A leucine on a helix of the target, a DNA-binding response regulator from Acetobacteraceae, lies amid the site covered by the nanobody examined here. All structures and outcomes below are computed predictions, not measurements, and real binding may differ.

Target sequence: MTSGRHILLVEDESAIADLICTALEASDLRVTACAGVQPALETVELGPIALAIVDLSLPDGPPDRLIARLKAGGVPLIAISGDPAGLAALAPIPTLEKPFRIRALMDLVHTTLDGAAG

Starting nanobody: EVQLVESGGGLVQPGGSLRLSCAASGFNFIVSLNSWVRQAPGKGLEWIGRIDFRGNTEYNPSLKSLVTISRDNSKNTLYLQMNSLRAEDTATYYCAKEEFVVLPGSIGPGGLIYWGQGTTVTVSS

Predicted structure:
Amino acid sequence: MTSGRHILLVEDESAIADLICTALEASDLRVTACAGVQPALETVELGPIALAIVDLSLPDGPPDRLIARLKAGGVPLIAISGDPAGLAALAPIPTLEKPFRIRALMDLVHTTLDGAAG
Amino acid sequence: EVQLVESGGGLVQPGGSLRLSCAASGFNFIVSLNSWVRQAPGKGLEWIGRIDFRGNTEYNPSLKSLVTISRDNSKNTLYLQMNSLRAEDTATYYCAKEEFVVLPGSIGPGGLIYWGQGTTVTVSS
């Protein structure tokens, strides 16, 4: 059951966040977009998150403590970045290096959400 | 499966107007970047313009005064309105789907991935 699941998106660039939110909502996913680590941490504490999509380049610093919190809560993660070294350090977390097609992210989201079922 | 089906083509007199439609299915139309392209007989492809998921348009400067692109997300339909048609506008008109690319710090077009079968417009007396 992927419909209605709550996705956390952590992305500070408004054009990118708007596109990803629109794509997620068009796939019947609920999404909360946060522009930084602190509001994302607050969102995690408010209720269950089915998947978090985290950009590594954020204005309030690297997302290390957010990633640790999500791992501790058993929340699946996808990391996105323009820096391949930062992504490599996160293995085995699924990652996407910018530039990427929006379809690649959506495919990864659906695969990640479906992975527990199959 | 992705489908783009153009319609509304036909014979029209010079100076006339025509609205083409493109019915989309099998993909997430709302987030798509959609384009119109044409090919006159024996010529290469000519890009007409595109419309993004927010409704923002961009046009080939040579055609901007003659065309208007719009979309209706509730019907999954893309439109091309053409006015003051000339014999040189005789072509097969295609709608196409582009994929958005997420870039460092922005978004942009990723190239035309899927094409419709086309609808033929003939401008003749």
């Amino acid at each position: 059951m992927t419909s209605g699941r709550h996705i956390l998106l952590v992305e500070d660039e408004s054009a990118i966040a708007d596109l990803i939110c629109t794509a997620l909502e068009a796939s019947d996913l609920r999404v909360t977009a946060c522009a930084g680590v602190q509001p994302a941490l607050e969102t995690v504490e408010l209720g269950p998150i089915a998947l978090a999509i985290v950009d590594l380049s954020l204005p309030d610093g690297p997302p290390d403590r957010l990633i640790a919190r999500l791992k501790a809560g058993g929340v699946p993660l996808i990391a996105i970045s323009g820096d391949p070294a930062g992504l490599a350090a996160l293995a085995p977390i699924p990652t996407l290096e910018k530039p990427f097609r929006i379809r690649a992210l959506m495919d990864l989201v659906h695969t990640t959400l479906d992975g527990a079922a199959g | 499966e992705v489908q783009l089906v153009e319609s509304g083509g036909g014979l029209v007199q010079p100076g006339g107007s025509l609205r083409l439609s493109c019915a989309a299915s099998g993909f997430n139309f709302i987030v798509s970047l959609n384009s119109w392209v044409r090919q006159a007989p024996g010529k290469g492809l000519e890009w007409i313009g595109r419309i993004d998921f927010r409704g923002n348009t961009e046009y080939n400067p040579s055609l901007k005064s003659l065309v208007t692109i719009s979309r209706d997300n509730s019907k999954n339909t893309l439109y091309l309105q053409m006015n003051s048609l000339r014999a040189e506008d005789t072509a097969t008109y295609y709608c196409a789907k582009e994929e958005f690319v997420v870039l460092p710090g922005s978004i942009g077009p990723g190239g035309l991935i899927y094409w419709g079968q086309g609808t033929t417009v003939t401008v003749s007396s």

Numbering is sequential along each chain and follows no antibody scheme. The leucine, target Leu19, initially meets binder Phe53 in CDR2 and binder Phe100 and Ile107 in CDR3. CDR3 also runs along target residues Lys98 to Arg103. Each trial edits the working design, the best variant up to that point, and is compared with it.

Trial 1 changes binder Gly105 to Arg and Ile107 to Leu in CDR3. The glycine grazes target Glu13, Ile16 and Lys98, while the isoleucine rests on target Ala15, Ile16 and Leu19. Computed binding goes down, and the pair is dropped. The variant cannot be placed reliably on the target, so neither edit can be singled out.

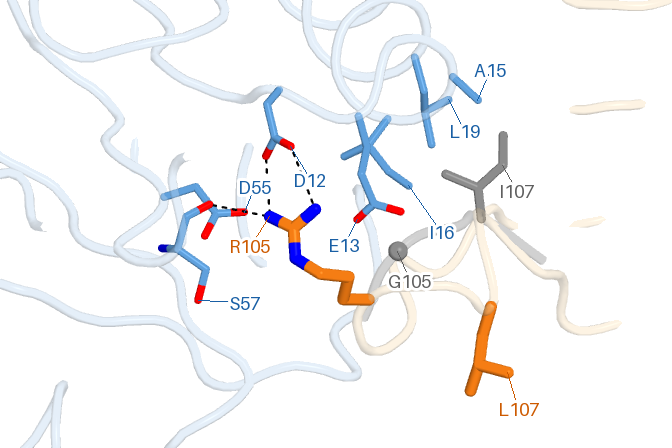
Binder Gly105 to Arg and Ile107 to Leu, with old side chains in gray, new ones in orange, and target residues including Glu13, Ala15, Ile16 and Leu19 in blue. In every panel, a dashed line is a polar contact in that particular model; only those that persist from model to model count as bonds in the text.

Trial 2 changes binder Val102 to Ile. This CDR3 valine contacts target Ile16, Lys98 and Phe100, with a backbone-to-backbone hydrogen bond to the last. Computed binding is about the same, so valine stays. Isoleucine additionally reaches target Leu19, Ile20 and Ile102, but hydrogen bonds from binder Glu99 and Gly110 are lost, possibly offsetting the gain.

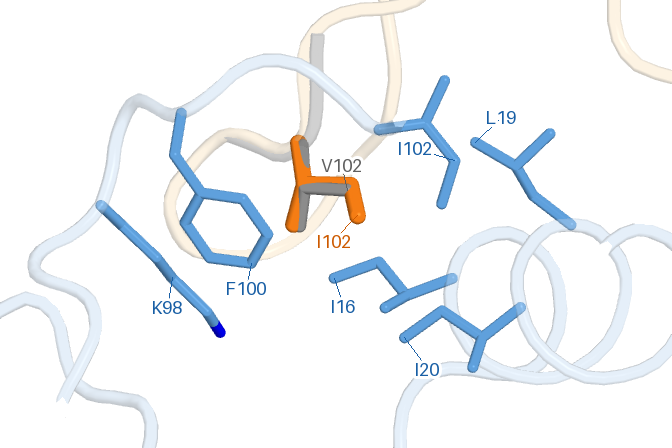
Binder Val102 to Ile among target Ile16, Leu19, Ile20, Lys98, Phe100 and Ile102.

In trial 3, the edit is binder Val101 to Ile, at a CDR3 position lying against target Pro99. Little changes in computed binding, and the edit is set aside. Isoleucine meets the same proline, so its extra carbon appears to add little, and binder Glu99 loses its hydrogen bond to target Arg103.

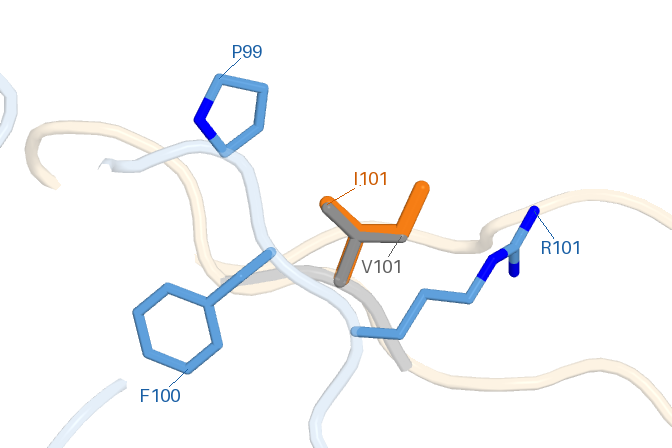
Binder Val101 to Ile beside target Pro99, Phe100 and Arg101.

Trial 4 changes binder Phe100 to Tyr in CDR3. The phenylalanine sits on target Leu19, and its backbone hydrogen-bonds to that of target Ile102. The edit is computed to be strongly favorable and enters the working design. Tyrosine keeps both contacts and also packs against target Ile102. A better-seated ring may contribute, but the contacts do not fully explain so large a gain.

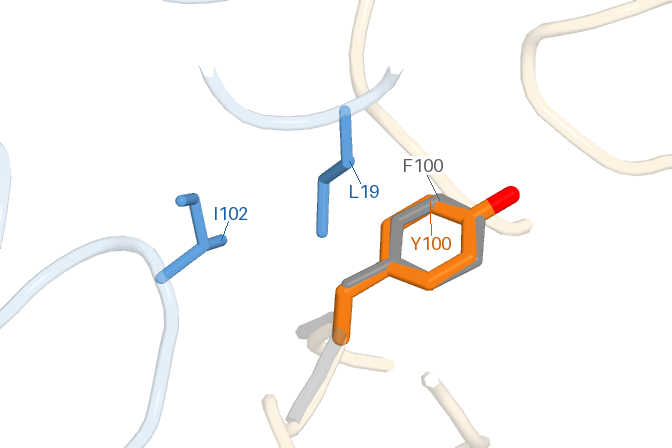
Binder Phe100 to Tyr with target Leu19 and Ile102.

Trial 5 changes binder Phe27 to Trp in CDR1, where the phenylalanine has no consistent contact with the target. Computed binding goes up, and the edit is kept. Tryptophan lies against target Arg103 and Met106, probably because its larger ring can reach these long helical side chains.

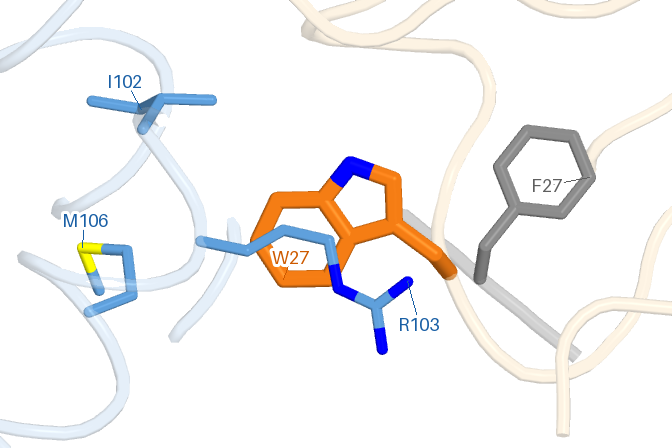
Binder Phe27 to Trp near target Ile102, Arg103 and Met106.

In trial 6, binder Tyr100 to Arg replaces the residue that covers target Leu19 and pairs with the backbone of target Ile102. Computed binding goes down sharply, so tyrosine remains. No dependable arrangement of the complex emerges. A flexible, charged side chain is presumably a poor substitute for a ring on this nonpolar surface.

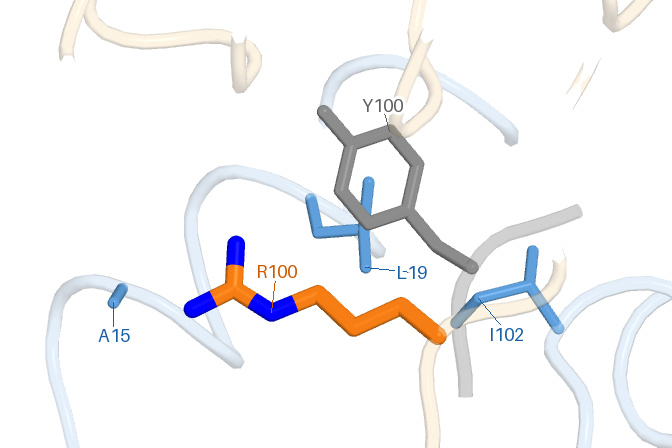
Binder Tyr100 to Arg with target Ala15, Leu19 and Ile102.

Trial 7 changes binder Phe53 to Ala, at the CDR2 position spanning target Asp18, Leu19 and Thr22. This is computed to be strongly unfavorable and is discarded. Alanine makes no lasting target contact, and neighboring binder Arg54 stops packing against target Asp18. The ring therefore seems both to cover the helix and to support its neighbor.

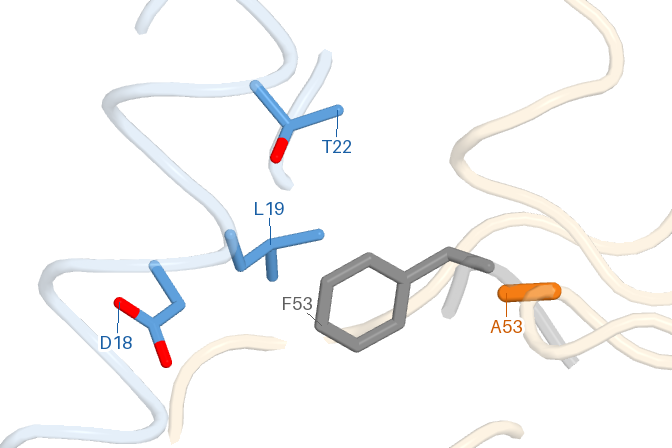
Binder Phe53 to Ala facing target Asp18, Leu19 and Thr22.

Trial 8 combines binder Trp27 to Phe with Ser106 to Gly. The tryptophan contacts target Arg103 and Met106, while the CDR3 serine only brushes target Glu13 and Ile16. The pair is computed to be unfavorable and is not kept. Glycine remains peripheral and phenylalanine loses the tryptophan's contacts, while others shift elsewhere. Given trial 5, the smaller ring is the likelier cause.

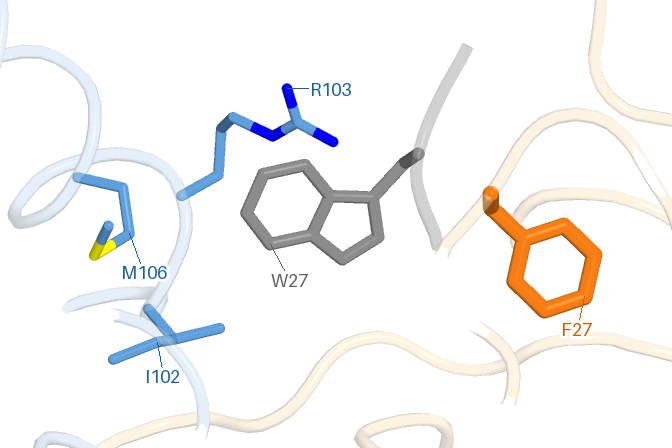
Binder Trp27 to Phe near target Ile102, Arg103 and Met106.

Trial 9 changes binder Phe53 to Ser, placing a polar group where the ring meets target Asp18, Leu19 and Thr22. Computed binding goes down steeply, and phenylalanine stays. Serine scarcely reaches target Thr22, and binder Val31 and Arg54 lose packing, although binder Glu99 and Gly110 gain contacts with target Arg101. A small hydroxyl-bearing side chain apparently cannot replace the broad ring.

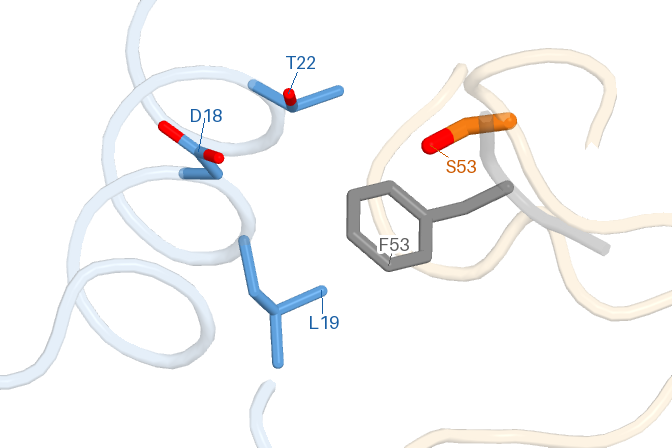
Binder Phe53 to Ser facing target Asp18, Leu19 and Thr22.

In trial 10, the edit is binder Asn28 to Tyr, at a CDR1 residue in faint contact with target Ala26. Computed binding holds roughly level, leaving the working design as it is. Tyrosine leans on target Arg103 while binder Val31 loses contact with target Leu19, which may be an even trade.

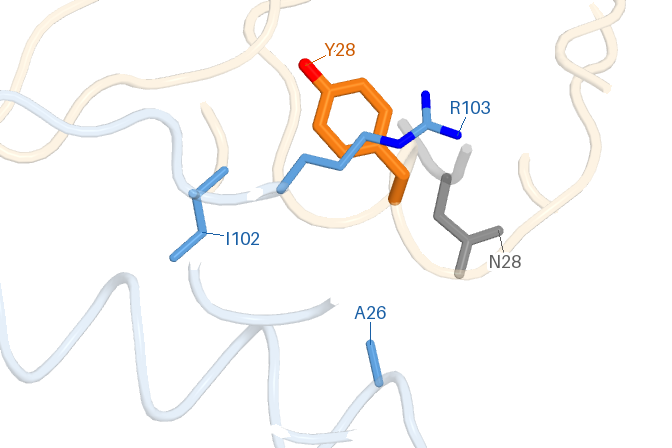
Binder Asn28 to Tyr with target Ala26, Ile102 and Arg103.

Trial 11 changes binder Leu103 to Asn and Tyr114 to Phe in CDR3. The leucine skims target Ile16, Lys98 and Pro99, and the tyrosine hydrogen-bonds to target Arg103. The pair is computed to be about neutral and is not adopted. Asparagine keeps the same light contacts, while phenylalanine loses the hydrogen bond, suggesting that this bond is dispensable.

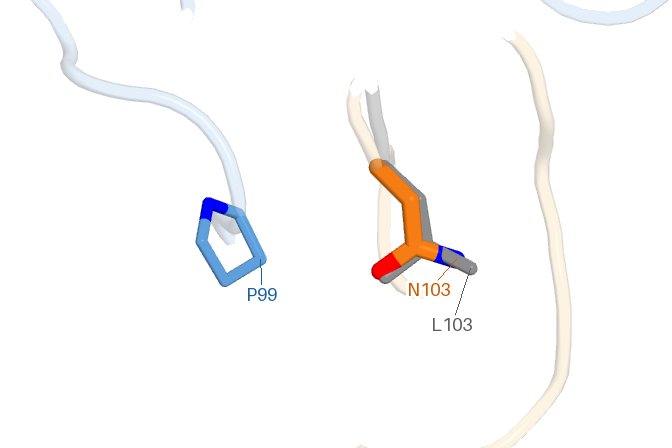
Binder Leu103 to Asn beside target Pro99.

Trial 12 pairs binder Phe29 to Ile in CDR1 with Ile107 to Val in CDR3. Phe29 has no persistent target contact, whereas Ile107 rests on target Ala15, Ile16 and Leu19. Computed binding goes up, and both edits join the working design. Ile29 still lacks steady contact, and Val107 keeps the same partners. Binder Asn28 and Ile30 now meet target Ala26 and Thr22, respectively, as binder Val31 leaves target Leu19 and Thr22. CDR1 may have settled differently, but neither edit can be credited alone.

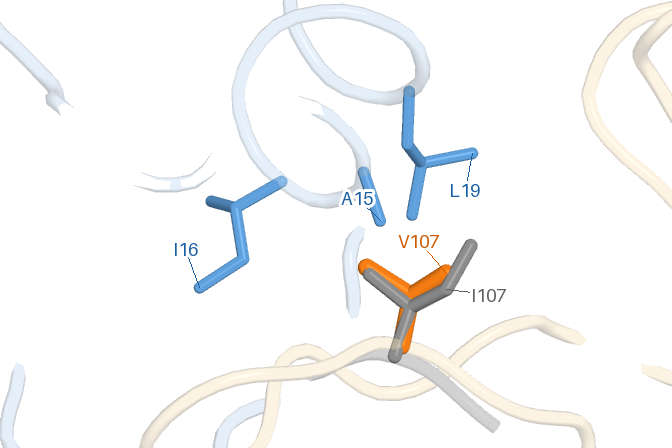
Binder Ile107 to Val against target Ala15, Ile16 and Leu19.

Trial 13 changes binder Leu103 to Ile and Ser106 to Thr in CDR3. The leucine lightly touches target Ile16, Lys98 and Pro99, and the serine grazes target Glu13 and Ile16. With computed binding essentially unchanged, neither is retained. Both replacements stay at the margin of the interface, where such conservative edits probably matter little.

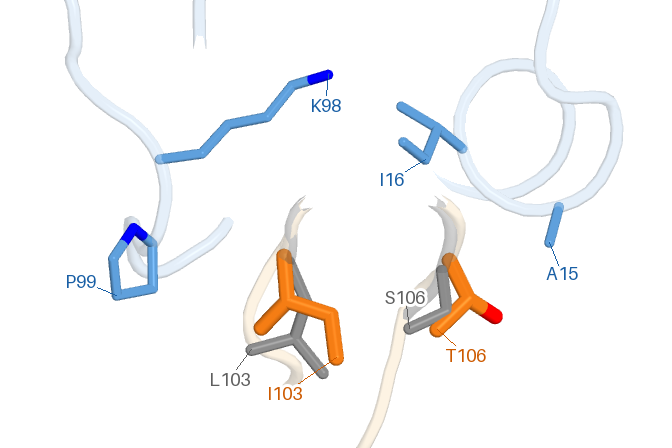
Binder Leu103 to Ile and Ser106 to Thr with target Ala15, Ile16, Lys98 and Pro99.

Trial 14 combines binder Phe53 to Asn with Pro104 to Lys. The ring covers target Asp18, Leu19 and Thr22, and the CDR3 proline contacts target Lys98. The combination is computed to be highly unfavorable and is dropped. Asparagine only brushes target Leu19, lysine meets target Gly82, and binder Arg54 again loses its packing on target Asp18. Trials 7 and 9 suggest that removing the ring would suffice, leaving the lysine's effect unknown.

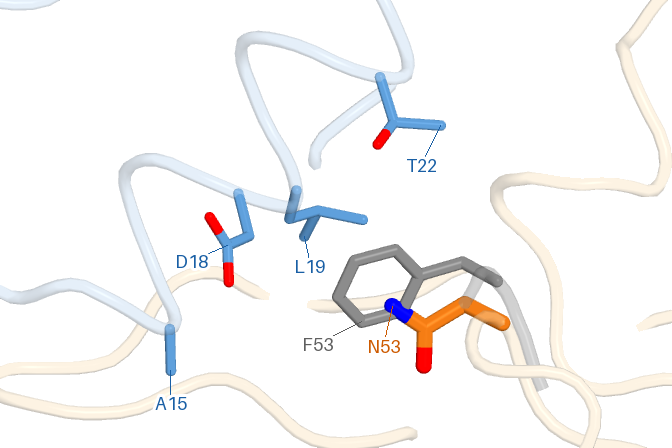
Binder Phe53 to Asn facing target Ala15, Asp18, Leu19 and Thr22.

Trial 15 changes binder Val107 to Phe, where valine lies on target Ala15, Ile16 and Leu19. Computed binding goes down, so valine is retained. The ring keeps target Ala15 and Leu19 but loses Ile16, and binder Arg54 and Val102 lose packing on target Asp18 and Lys98, respectively. It is probably too bulky to fit without displacing other contacts.

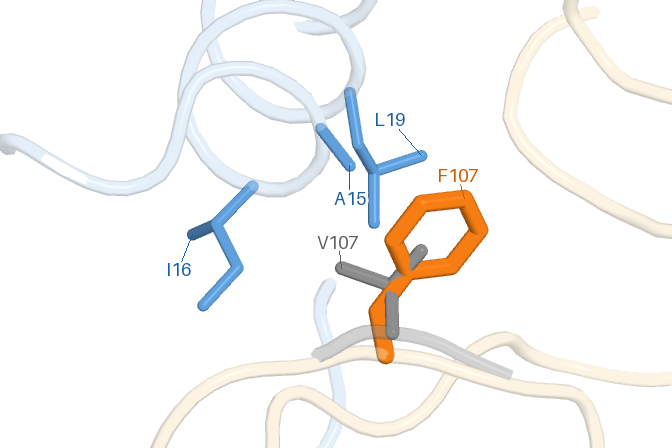
Binder Val107 to Phe against target Ala15, Ile16 and Leu19.

The best design overall is that of trial 12, carrying binder Phe27 to Trp, Phe29 to Ile, Phe100 to Tyr and Ile107 to Val. Its computed binding is far above that of the start, and its interface is predicted with confidence.

Final nanobody: EVQLVESGGGLVQPGGSLRLSCAASGWNIIVSLNSWVRQAPGKGLEWIGRIDFRGNTEYNPSLKSLVTISRDNSKNTLYLQMNSLRAEDTATYYCAKEEYVVLPGSVGPGGLIYWGQGTTVTVSS

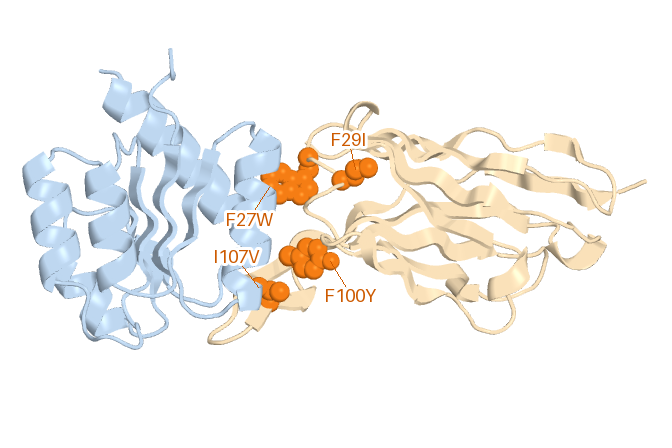
The whole final complex, with the target in pale blue, the binder in pale orange and the side chains that differ from the start as orange spheres.

Against this target, the predictions favor aromatic rings around target Leu19: phenylalanine at binder position 53 and tyrosine at 100. They also favor tryptophan at binder position 27, reaching target Arg103 and Met106, and a compact branched side chain at binder position 107, where valine is supported together with Ile29. Binder Tyr100 and Val102 pair their backbones with target Ile102 and Phe100, and valine suffices at binder positions 101 and 102. Binder Arg54 and Glu99 form modelled salt bridges with target Asp18 and Arg101, though no trial replaces them. The predictions disfavor small or polar replacements for the ring at binder position 53, arginine at 100 and a bulky ring at 107.